An aspartate with an arginine as its neighbour marks this site, between a hydrophobic patch and a stretch of charged and polar side chains. It belongs to the target, the sigma-24 subunit (ECF subfamily) of RNA polymerase from Saprospirales. The binder is a 71-residue minibinder that meets it with two helices. Every structure here is predicted, and every binding outcome is inferred from those predictions rather than measured.

Target sequence: MNPTEFKQTVLPLKDKMFRLALRMLNKREEAEDLVQEALIKLWQQHERLGEVQNLEAWVIRLTKNQCIDKLRGTKNGHKEWKEGLDWADSSPLPDAKTESADTMRKLQKMMERLPENQRLVMHLRDIEGMSYQEVADSLDLPLAQVKINLFRARQAMKNILSFVTPQA

Starting binder: NIKKTLAYVIILLGIILNILSDIRKALEKREREGPTPEIDARIEDSIEHLIEVTETAISYAKEYERQVRAQ

Predicted structure:
């Protein structure tokens, strides 16, 4: 893949990479740095990119794996205090896919309460619009697991919204 | 809980707008580069996705209407 081809096929995925990285790292500067590192790594592997069946899924998987490595490397000390913290309130997401930033912010806050696989599947399917197979390839999950996690994510969101259980 | 039901409907409408944007982009790519199996599969998936989310949104809109009438 030559420089022109890379610019036309990989660089357009930068915003999608950033939104995933921000979702996983919850820190804007770290997400920006990680996307830059991932793009450099993708360029270093550009000859192999011509051989991949689904470039978008491959790029997203690389981004996810780099996020996992970063989270593992930091040890994420104090995890119990940060999981509900809205430190990302200063991290506006690009919302080129929606007309309402408020709607997207509400969705993001609700998604933070989901288990990781449910959150990532819903993010990639419902926010980023990737196909079921692309999501499966990106997350290294069986297709059946992608569908189950998406159903569970949507059900969990429904339960959060439809709290009408008497006496709870 | 009426507010929660309405909030979810609004969220689903946001997702629908995202899907419509994806369909538009895929159609623009199809016009520019010509039809390919990959572009056509993406359009078909996006339409299926749109139907799925729209059905969910309608279900919740009906629940919202029911909750309002029960007041």
């Amino acid at each position: 893949m030559n420089p022109t081809e890379f610019k036309q096929t990989v660089l357009p995925l930068k915003d999608k990479m950033f939104r995933l990285a921000l979702r996983m790292l919850n820190k804007r500067e770290e997400a920006e740095d990680l996307v830059q590192e991932a793009l450099i790594k993708l360029w270093q592997q550009h000859e192999r990119l011509g051989e991949v069946q689904n470039l978008e899924a491959w790029v997203i998987r690389l981004t996810k794996n780099q996020c996992i490595d970063k989270l593992r490397g930091t040890k994420n000390g104090h995890k119990e205090w940060k999981e509900g913290l809205d430190w990302a309130d200063s991290s506006p997401l690009p919302d080129a896919k929606t007309e309402s930033a408020d709607t997207m912010r509400k969705l993001q806050k609700m998604m933070e309460r989901l288990p990781e696989n449910q959150r990532l599947v819903m993010h990639l399917r419902d926010i980023e619009g990737m196909s079921y197979q692309e999501v499966a390839d990106s997350l290294d999950l069986p297709l059946a697991q992608v569908k189950i996690n998406l159903f569970r994510a949507r059900q969990a969101m429904k339960n959060i919204l439809s709290f009408v259980t008497p006496q709870a | 809980n009426i507010k929660k039901t309405l909030a979810y409907v609004i969220i689903l409408l946001g997702i629908i707008l995202n899907i419509l944007s994806d369909i538009r982009k895929a159609l623009e790519k199809r016009e520019r580069e010509g039809p390919t199996p990959e572009i056509d599969a993406r359009i078909e998936d996006s339409i299926e996705h749109l139907i799925e989310v729209t059905e969910t949104a309608i279900s919740y809109a009906k629940e919202y209407e029911r909750q309002v009438r029960a007041q």

At the start, binder helix 1 lays Lys4, Tyr8, Ile11 and Ile15 across target Thr103, Leu107, Met157, Leu161 and that aspartate, Asp126. Helix 2 is more polar: its Arg42, Asp45 and Glu52 form salt bridges, and its His49 hydrogen-bonds to target Asp126. Each design is made from, and compared with, the best one so far, called the template.

Following K25T, the complex shows essentially unchanged predicted binding. Neither lysine nor threonine at this helix 1 position keeps a contact with the target, which probably explains the indifference. The mutation is not carried forward.

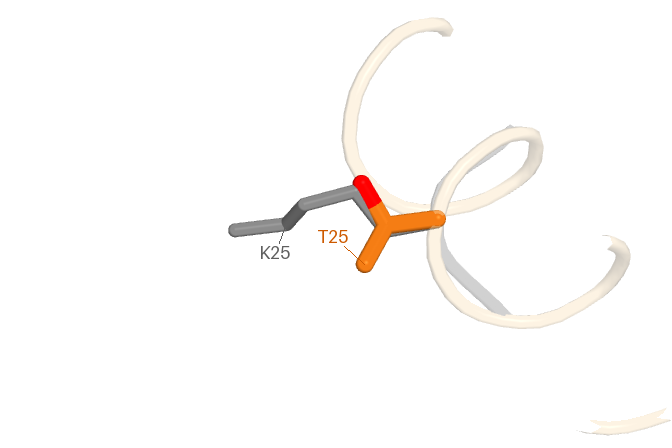
K25T, with the old side chain in gray and the new in orange; target residues, blue in close-ups, are too distant to appear here. In every panel, a dashed line is a polar contact in that particular model; the text counts only contacts that most of the models share.

With I11M, the binder is predicted to bind far more tightly. On helix 1, Ile11 rests against target Thr103 and Leu107, whereas Met11 reaches Leu107, Met157 and Leu161. The longer, flexible side chain seems to span the hydrophobic patch better. The binder also shifts, bringing its Lys4 against target Ser162 and giving its Asn18 a hydrogen bond to the backbone of target Ile127. This design becomes the template.

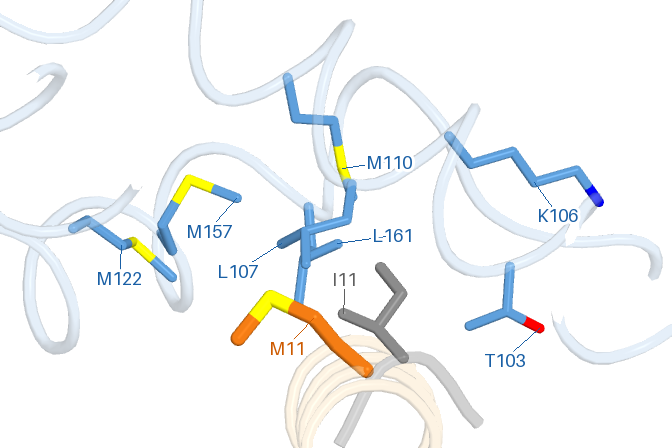
I11M among target Thr103, Leu107, Met157 and Leu161.

For I15N with L17Q, binding is expected to fall steeply. In the template, Ile15 contacts target Leu107 and Asp126, and Leu17 contacts target Ser100. Making both helix 1 residues polar plausibly removes useful packing, but the variant cannot be placed reliably, so its contacts are unknown. The template stays.

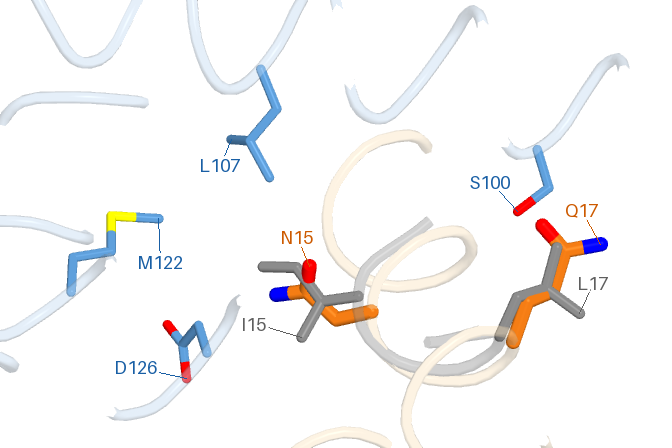
I15N and L17Q on the template's pose, near target Ser100, Leu107 and Asp126.

D45P with Y60M is strongly unfavorable for predicted binding. On helix 2, Asp45 normally forms a salt bridge with target Arg125, while Tyr60 hydrogen-bonds to target Gln155 and leans on Lys158. No dependable pose emerges. Proline removes the charge and may distort the helix, though the pair does not separate the two effects.

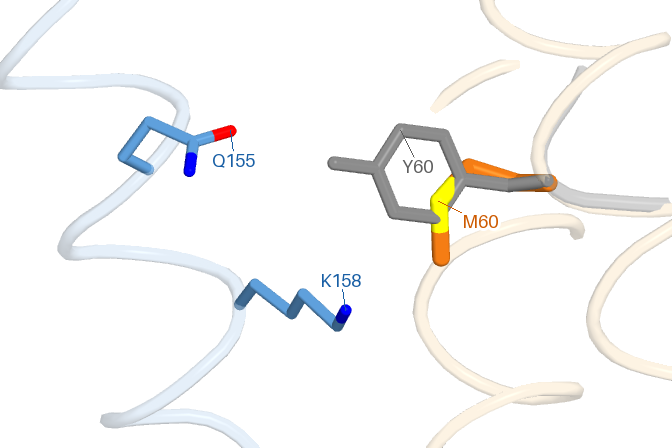
Y60M on the template's pose, beside target Gln155 and Lys158.

Variant I15L with L17Y shows a large loss in computed affinity. Leu15 keeps the contact with target Asp126 but loses Leu107, and Tyr17 lets go of target Ser100. The binder moves, and its Lys4 and Tyr8 lose contacts too. Shape may matter as well as hydrophobicity at position 15, although the bulky tyrosine could also be responsible.

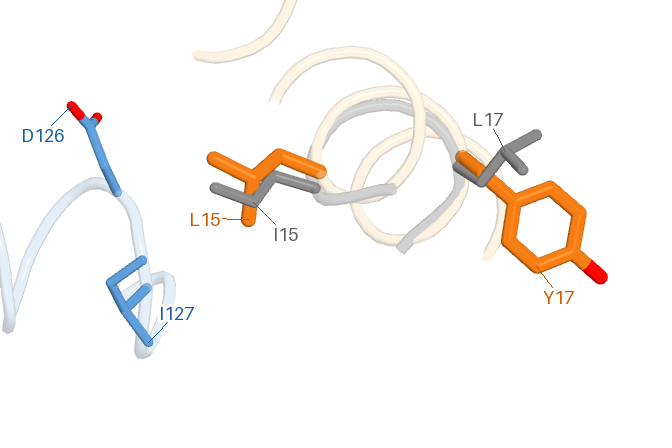
I15L and L17Y, with target Asp126 and Ile127.

Following K4N and I15R, the modelled complex shows severely impaired binding. Asn4 leaves target Ser162 and only grazes Lys106 and Leu161. Arg15 merely brushes target Asp126 and Ile127, so an opposite charge near the aspartate apparently does not replace isoleucine's packing. In the shifted pose, binder Tyr8 and Asn18 lose hydrogen bonds to the target backbone.

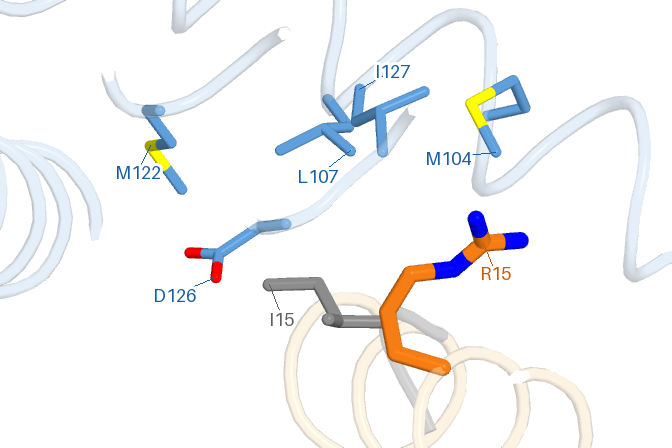
I15R near target Leu107, Met122, Asp126 and Ile127.

With I15R and Y60F, the binder is predicted to bind far more loosely. Arg15 hydrogen-bonds to the backbone of target Asp126 but gives up Leu107. Phe60, lacking the hydroxyl, loses the bond to target Gln155 and lies against Met157, Lys158 and Leu161. The pose shifts with both gains and losses elsewhere, so the contacts do not readily explain so large a drop.

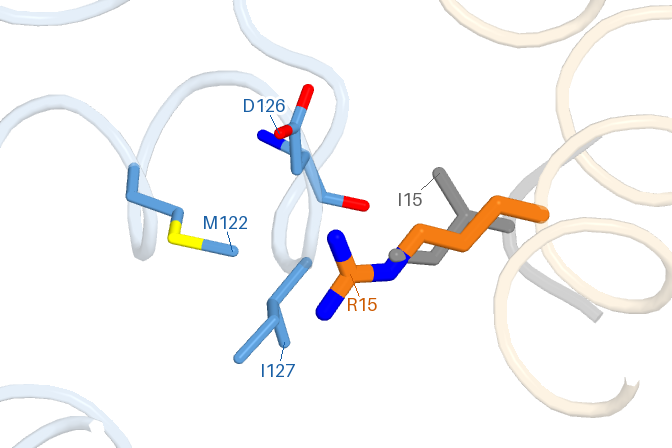
I15R with target Met122, Asp126 and Ile127.

For N18D with D45L, the prediction is a sharp fall in binding. Binder Asn18 hydrogen-bonds to the backbone of target Asp126 and Ile127; aspartate cannot donate such bonds and brings negative charge toward an acid. Leu45 cannot keep the salt bridge to target Arg125. Either change could explain why the variant has no well-defined pose.

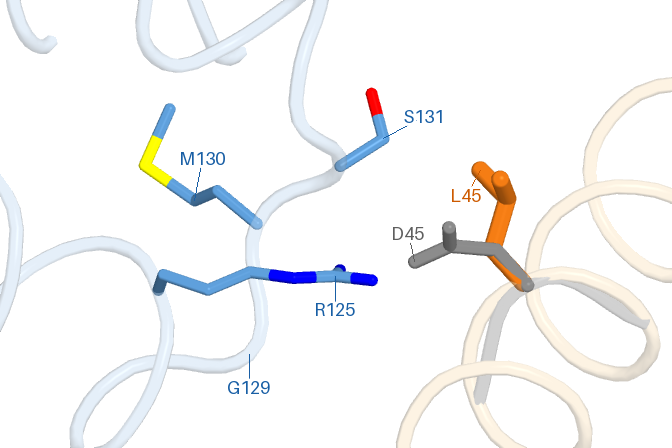
D45L on the template's pose, by target Arg125, Gly129, Met130 and Ser131.

A7L with Y8Q is computed to be highly unfavorable for binding. On helix 1, Ala7 sits against target Leu161, while the larger Leu7 only skims Lys106. Gln8 retains target Leu161 but loses tyrosine's packing on Arg154 and Lys158 and its hydrogen bond to the Arg154 backbone. Poorer coverage of this target helix is a likely cause.

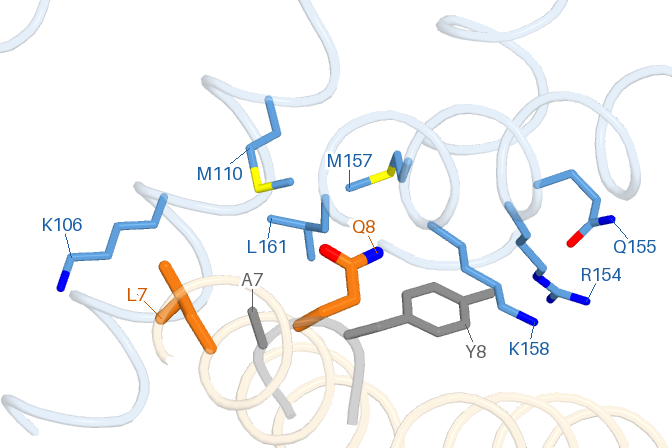
A7L and Y8Q with target Lys106, Arg154, Lys158 and Leu161.

Variant R42M with V53Y suffers a large loss in predicted affinity. Methionine cannot form Arg42's salt bridges to target Glu56 and Glu134. Further along helix 2, Val53 just reaches target Arg154, and a tyrosine there may crowd the interface. Both explanations are tentative, since the variant's placement is uncertain.

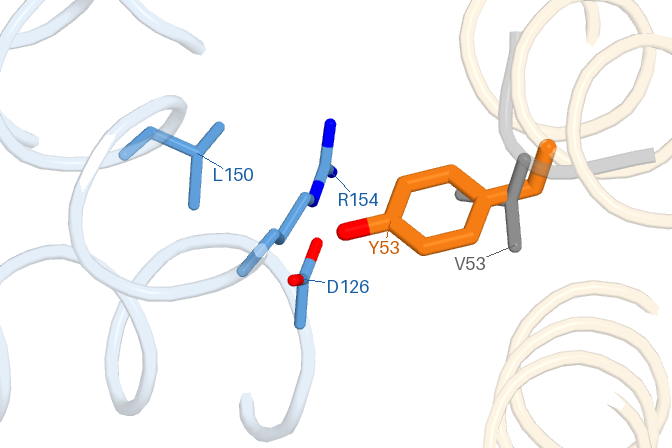
V53Y on the template's pose, near target Asp126, Leu150 and Arg154.

Following Y8W and I15K, predicted binding is greatly impaired. Tryptophan may fit poorly where Tyr8 meets target Arg154, Lys158 and Leu161, and lysine puts a charge where Ile15 meets target Leu107. There is no trustworthy pose to check either idea against. The I11M design remains the template.

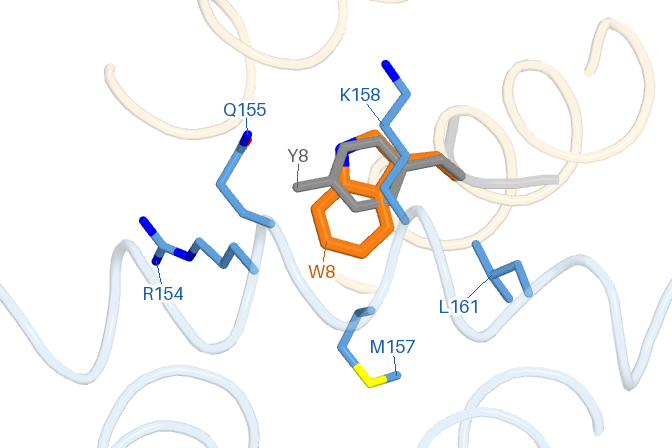
Y8W on the template's pose, with target Arg154, Met157, Lys158 and Leu161.

With K3M and K4L, the binder is expected to hold the target more tightly. Near the start of helix 1, Leu4 trades lysine's contact with target Ser162 for Lys106, Leu107 and Met110, a largely nonpolar surface that suits leucine. Met3 only grazes target Thr103, where Lys3 has no lasting contact. As the binder resettles, its Tyr8 moves from target Arg154 and Lys158 to Leu107, and its Met11 from Leu107 to Met111. Leu4 looks the likelier contributor, but is not tested alone. Both mutations enter the template.

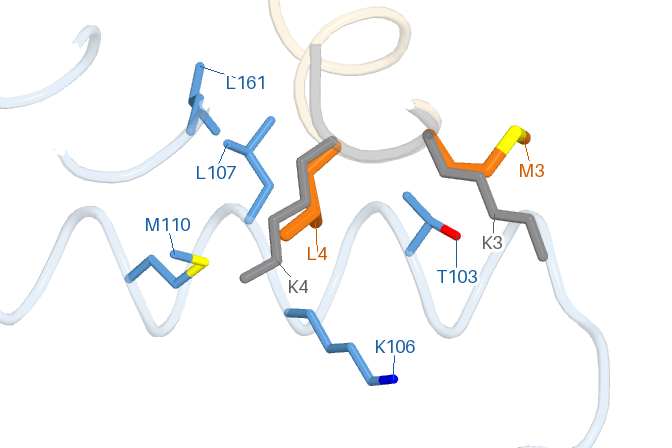
K3M and K4L with target Thr103, Lys106, Leu107 and Met110.

For M3K with Y60M, binding is expected to rise. The restored Lys3 now forms a salt bridge with target Glu99. Met60 gives up tyrosine's hydrogen bonds to the target backbone and its contact with Met157, but stays against Lys158 and Leu161. Nearby, binder Ser59 and Gln67 gain hydrogen bonds to target Lys158 and the Leu161 backbone, respectively, perhaps because a slimmer side chain lets helix 2 settle. This design becomes the template. It also points to proline as the problem in the earlier D45P and Y60M pair, although the background differs.

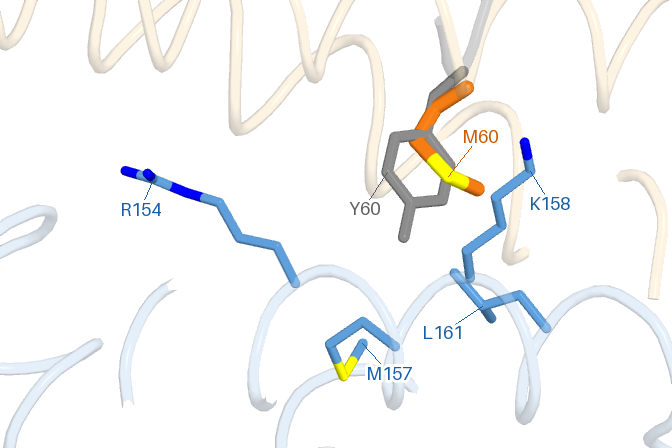
Y60M with target Arg154, Met157, Lys158 and Leu161.

I15R with R42H is very unfavorable for modelled binding. Arg15 lies against target Asp126 as isoleucine does, without forming a salt bridge. The shorter, mostly neutral His42 loses the bridge to target Glu134. That is the visible cost, but the arginine may contribute as well.

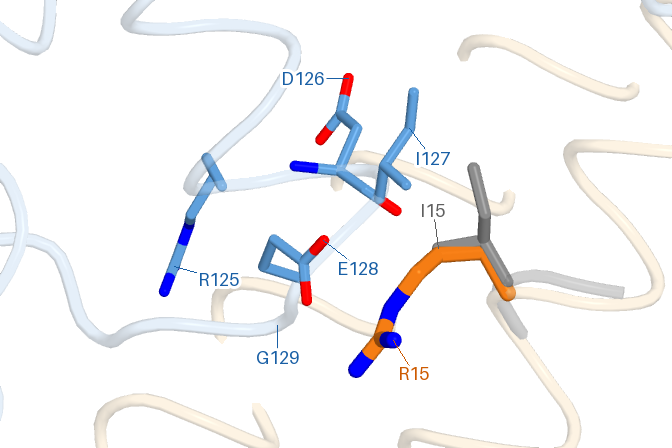
I15R beside target Arg125, Asp126 and Ile127.

Variant Y8F with I15K gives a large loss in expected affinity. Phe8 keeps tyrosine's contacts with target Leu107, Met157 and Leu161, and Lys15 stays on target Asp126, adding a hydrogen bond to its backbone. Binder Met11 loses target Met111, but these modest changes do not clearly account for the result.

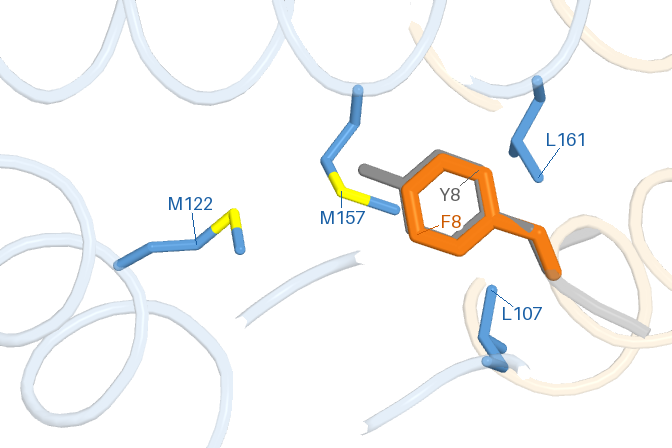
Y8F among target Leu107, Met122, Met157 and Leu161.

Following L4I and Y8Q, the complex shows much weaker predicted binding. In the template, Leu4 and Tyr8 together cover target Leu107, Met110, Met157 and Leu161. Changing the branching of one and replacing the other's ring with an amide probably disrupts that cluster, though the variant's position on the target is unresolved.

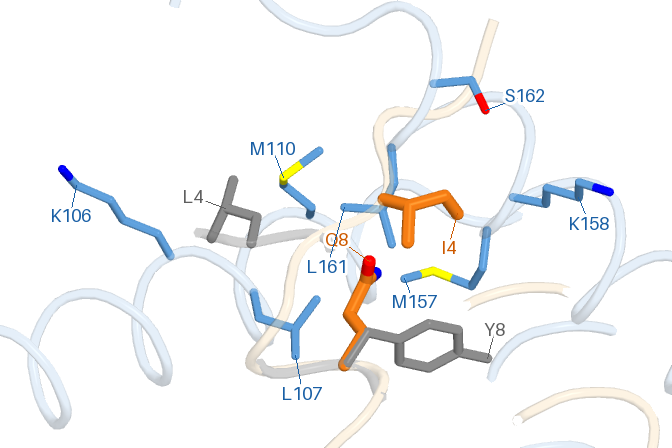
L4I and Y8Q on the template's pose, near target Leu107, Met110, Met157 and Leu161.

With K3Q, the binder is predicted to bind about as well as the template. Gln3 loses the salt bridge to target Glu99 and only brushes Thr103. The bridge therefore seems to add little, which hints that it is not the source of the gain from M3K with Y60M. The template keeps Lys3.

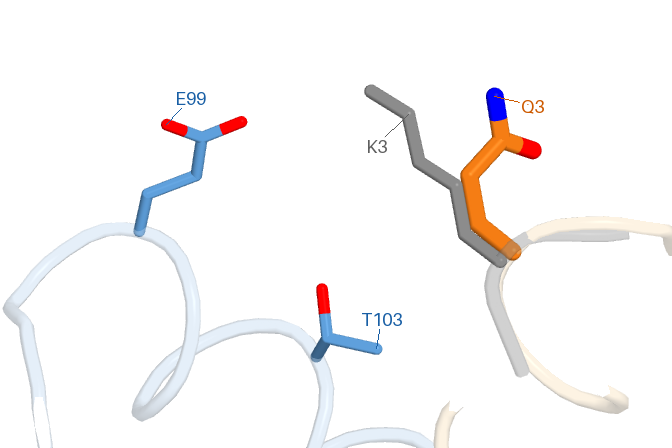
K3Q with target Glu99 and Thr103.

For I15V with R66K, binding is expected to hold roughly steady. Valine, nonpolar and beta-branched like isoleucine, preserves the contact with target Asp126. Late in helix 2, Arg66 hardly reaches target Ser162, and Lys66 makes no persistent contact. Binder Glu52 loses its salt bridge to target Arg154 at no evident net cost. Neither mutation is kept.

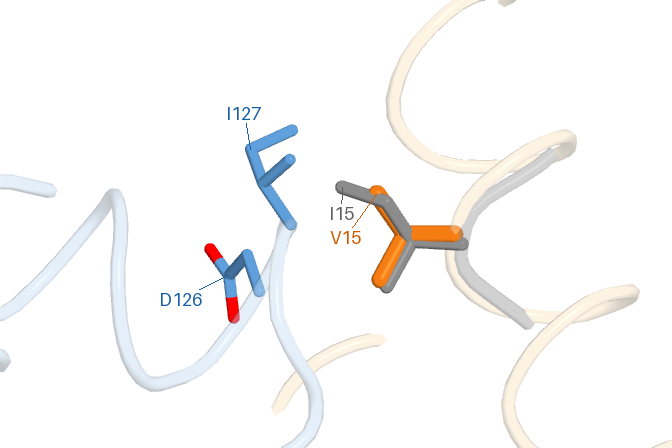
I15V beside target Asp126 and Ile127.

H49R with E52D is unfavorable for predicted binding. In the middle of helix 2, Arg49 keeps histidine's contacts with target Arg125 and adds Gly129, but loses the hydrogen bond to Asp126. The shorter Asp52 still hydrogen-bonds to target Tyr132, yet no longer packs against it or pairs with Arg154. Binder Asp45 also loses a bond to the target Tyr132 backbone. This polar network appears sensitive to side-chain length, and the template stays.

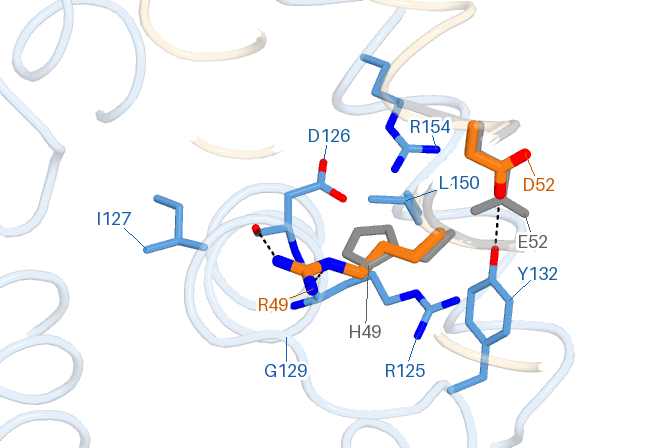
H49R and E52D with target Arg125, Asp126, Tyr132 and Arg154.

The best design overall is the one produced by M3K with Y60M, which differs from the start by K4L, I11M and Y60M. It is predicted to bind far better than the starting binder, and its interface is modelled with confidence.

Final binder: NIKLTLAYVIMLLGIILNILSDIRKALEKREREGPTPEIDARIEDSIEHLIEVTETAISMAKEYERQVRAQ

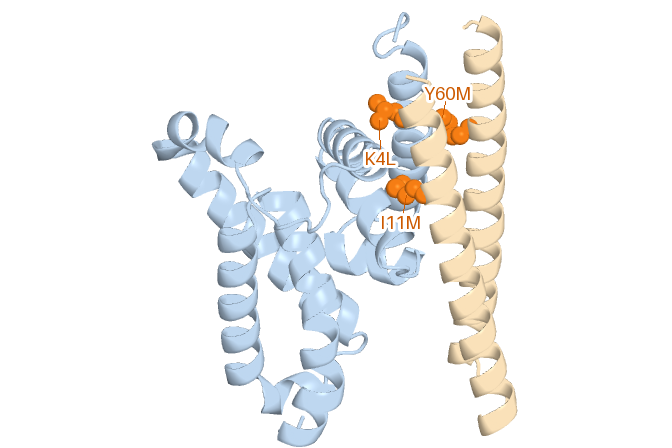
The final complex, with the target pale blue, the binder pale orange and the side chains from K4L, I11M and Y60M as orange spheres.

Against this target, the predictions favor a nonpolar face on binder helix 1. Leu4, Tyr8 and Met11 cover the patch formed by target Leu107, Met110, Met111, Met157 and Leu161, and binder Met60 joins them from helix 2. The long, flexible methionine at position 11 has the clearest support, since it improves predicted binding on its own. Position 15, against target Asp126, appears to suit a compact, beta-branched side chain, either isoleucine or valine.

On helix 2, the favored designs keep polar side chains of matching charge and reach: Arg42 for target Glu134, Asp45 for target Arg125, His49 for target Asp126, and Glu52 for target Tyr132 and Arg154. Binder Glu48 also pairs with target Lys147, but is never varied. Binder positions 3, 25 and 66 tolerate the substitutions tried.

The predictions argue against asparagine, lysine, arginine or leucine at binder position 15, replacing Tyr8, an acid at 18, proline or leucine at 45, a bulky ring at 53, and disturbing the polar pairings of helix 2. Each of these warnings comes from designs with two mutations, so the share of any single one remains an inference.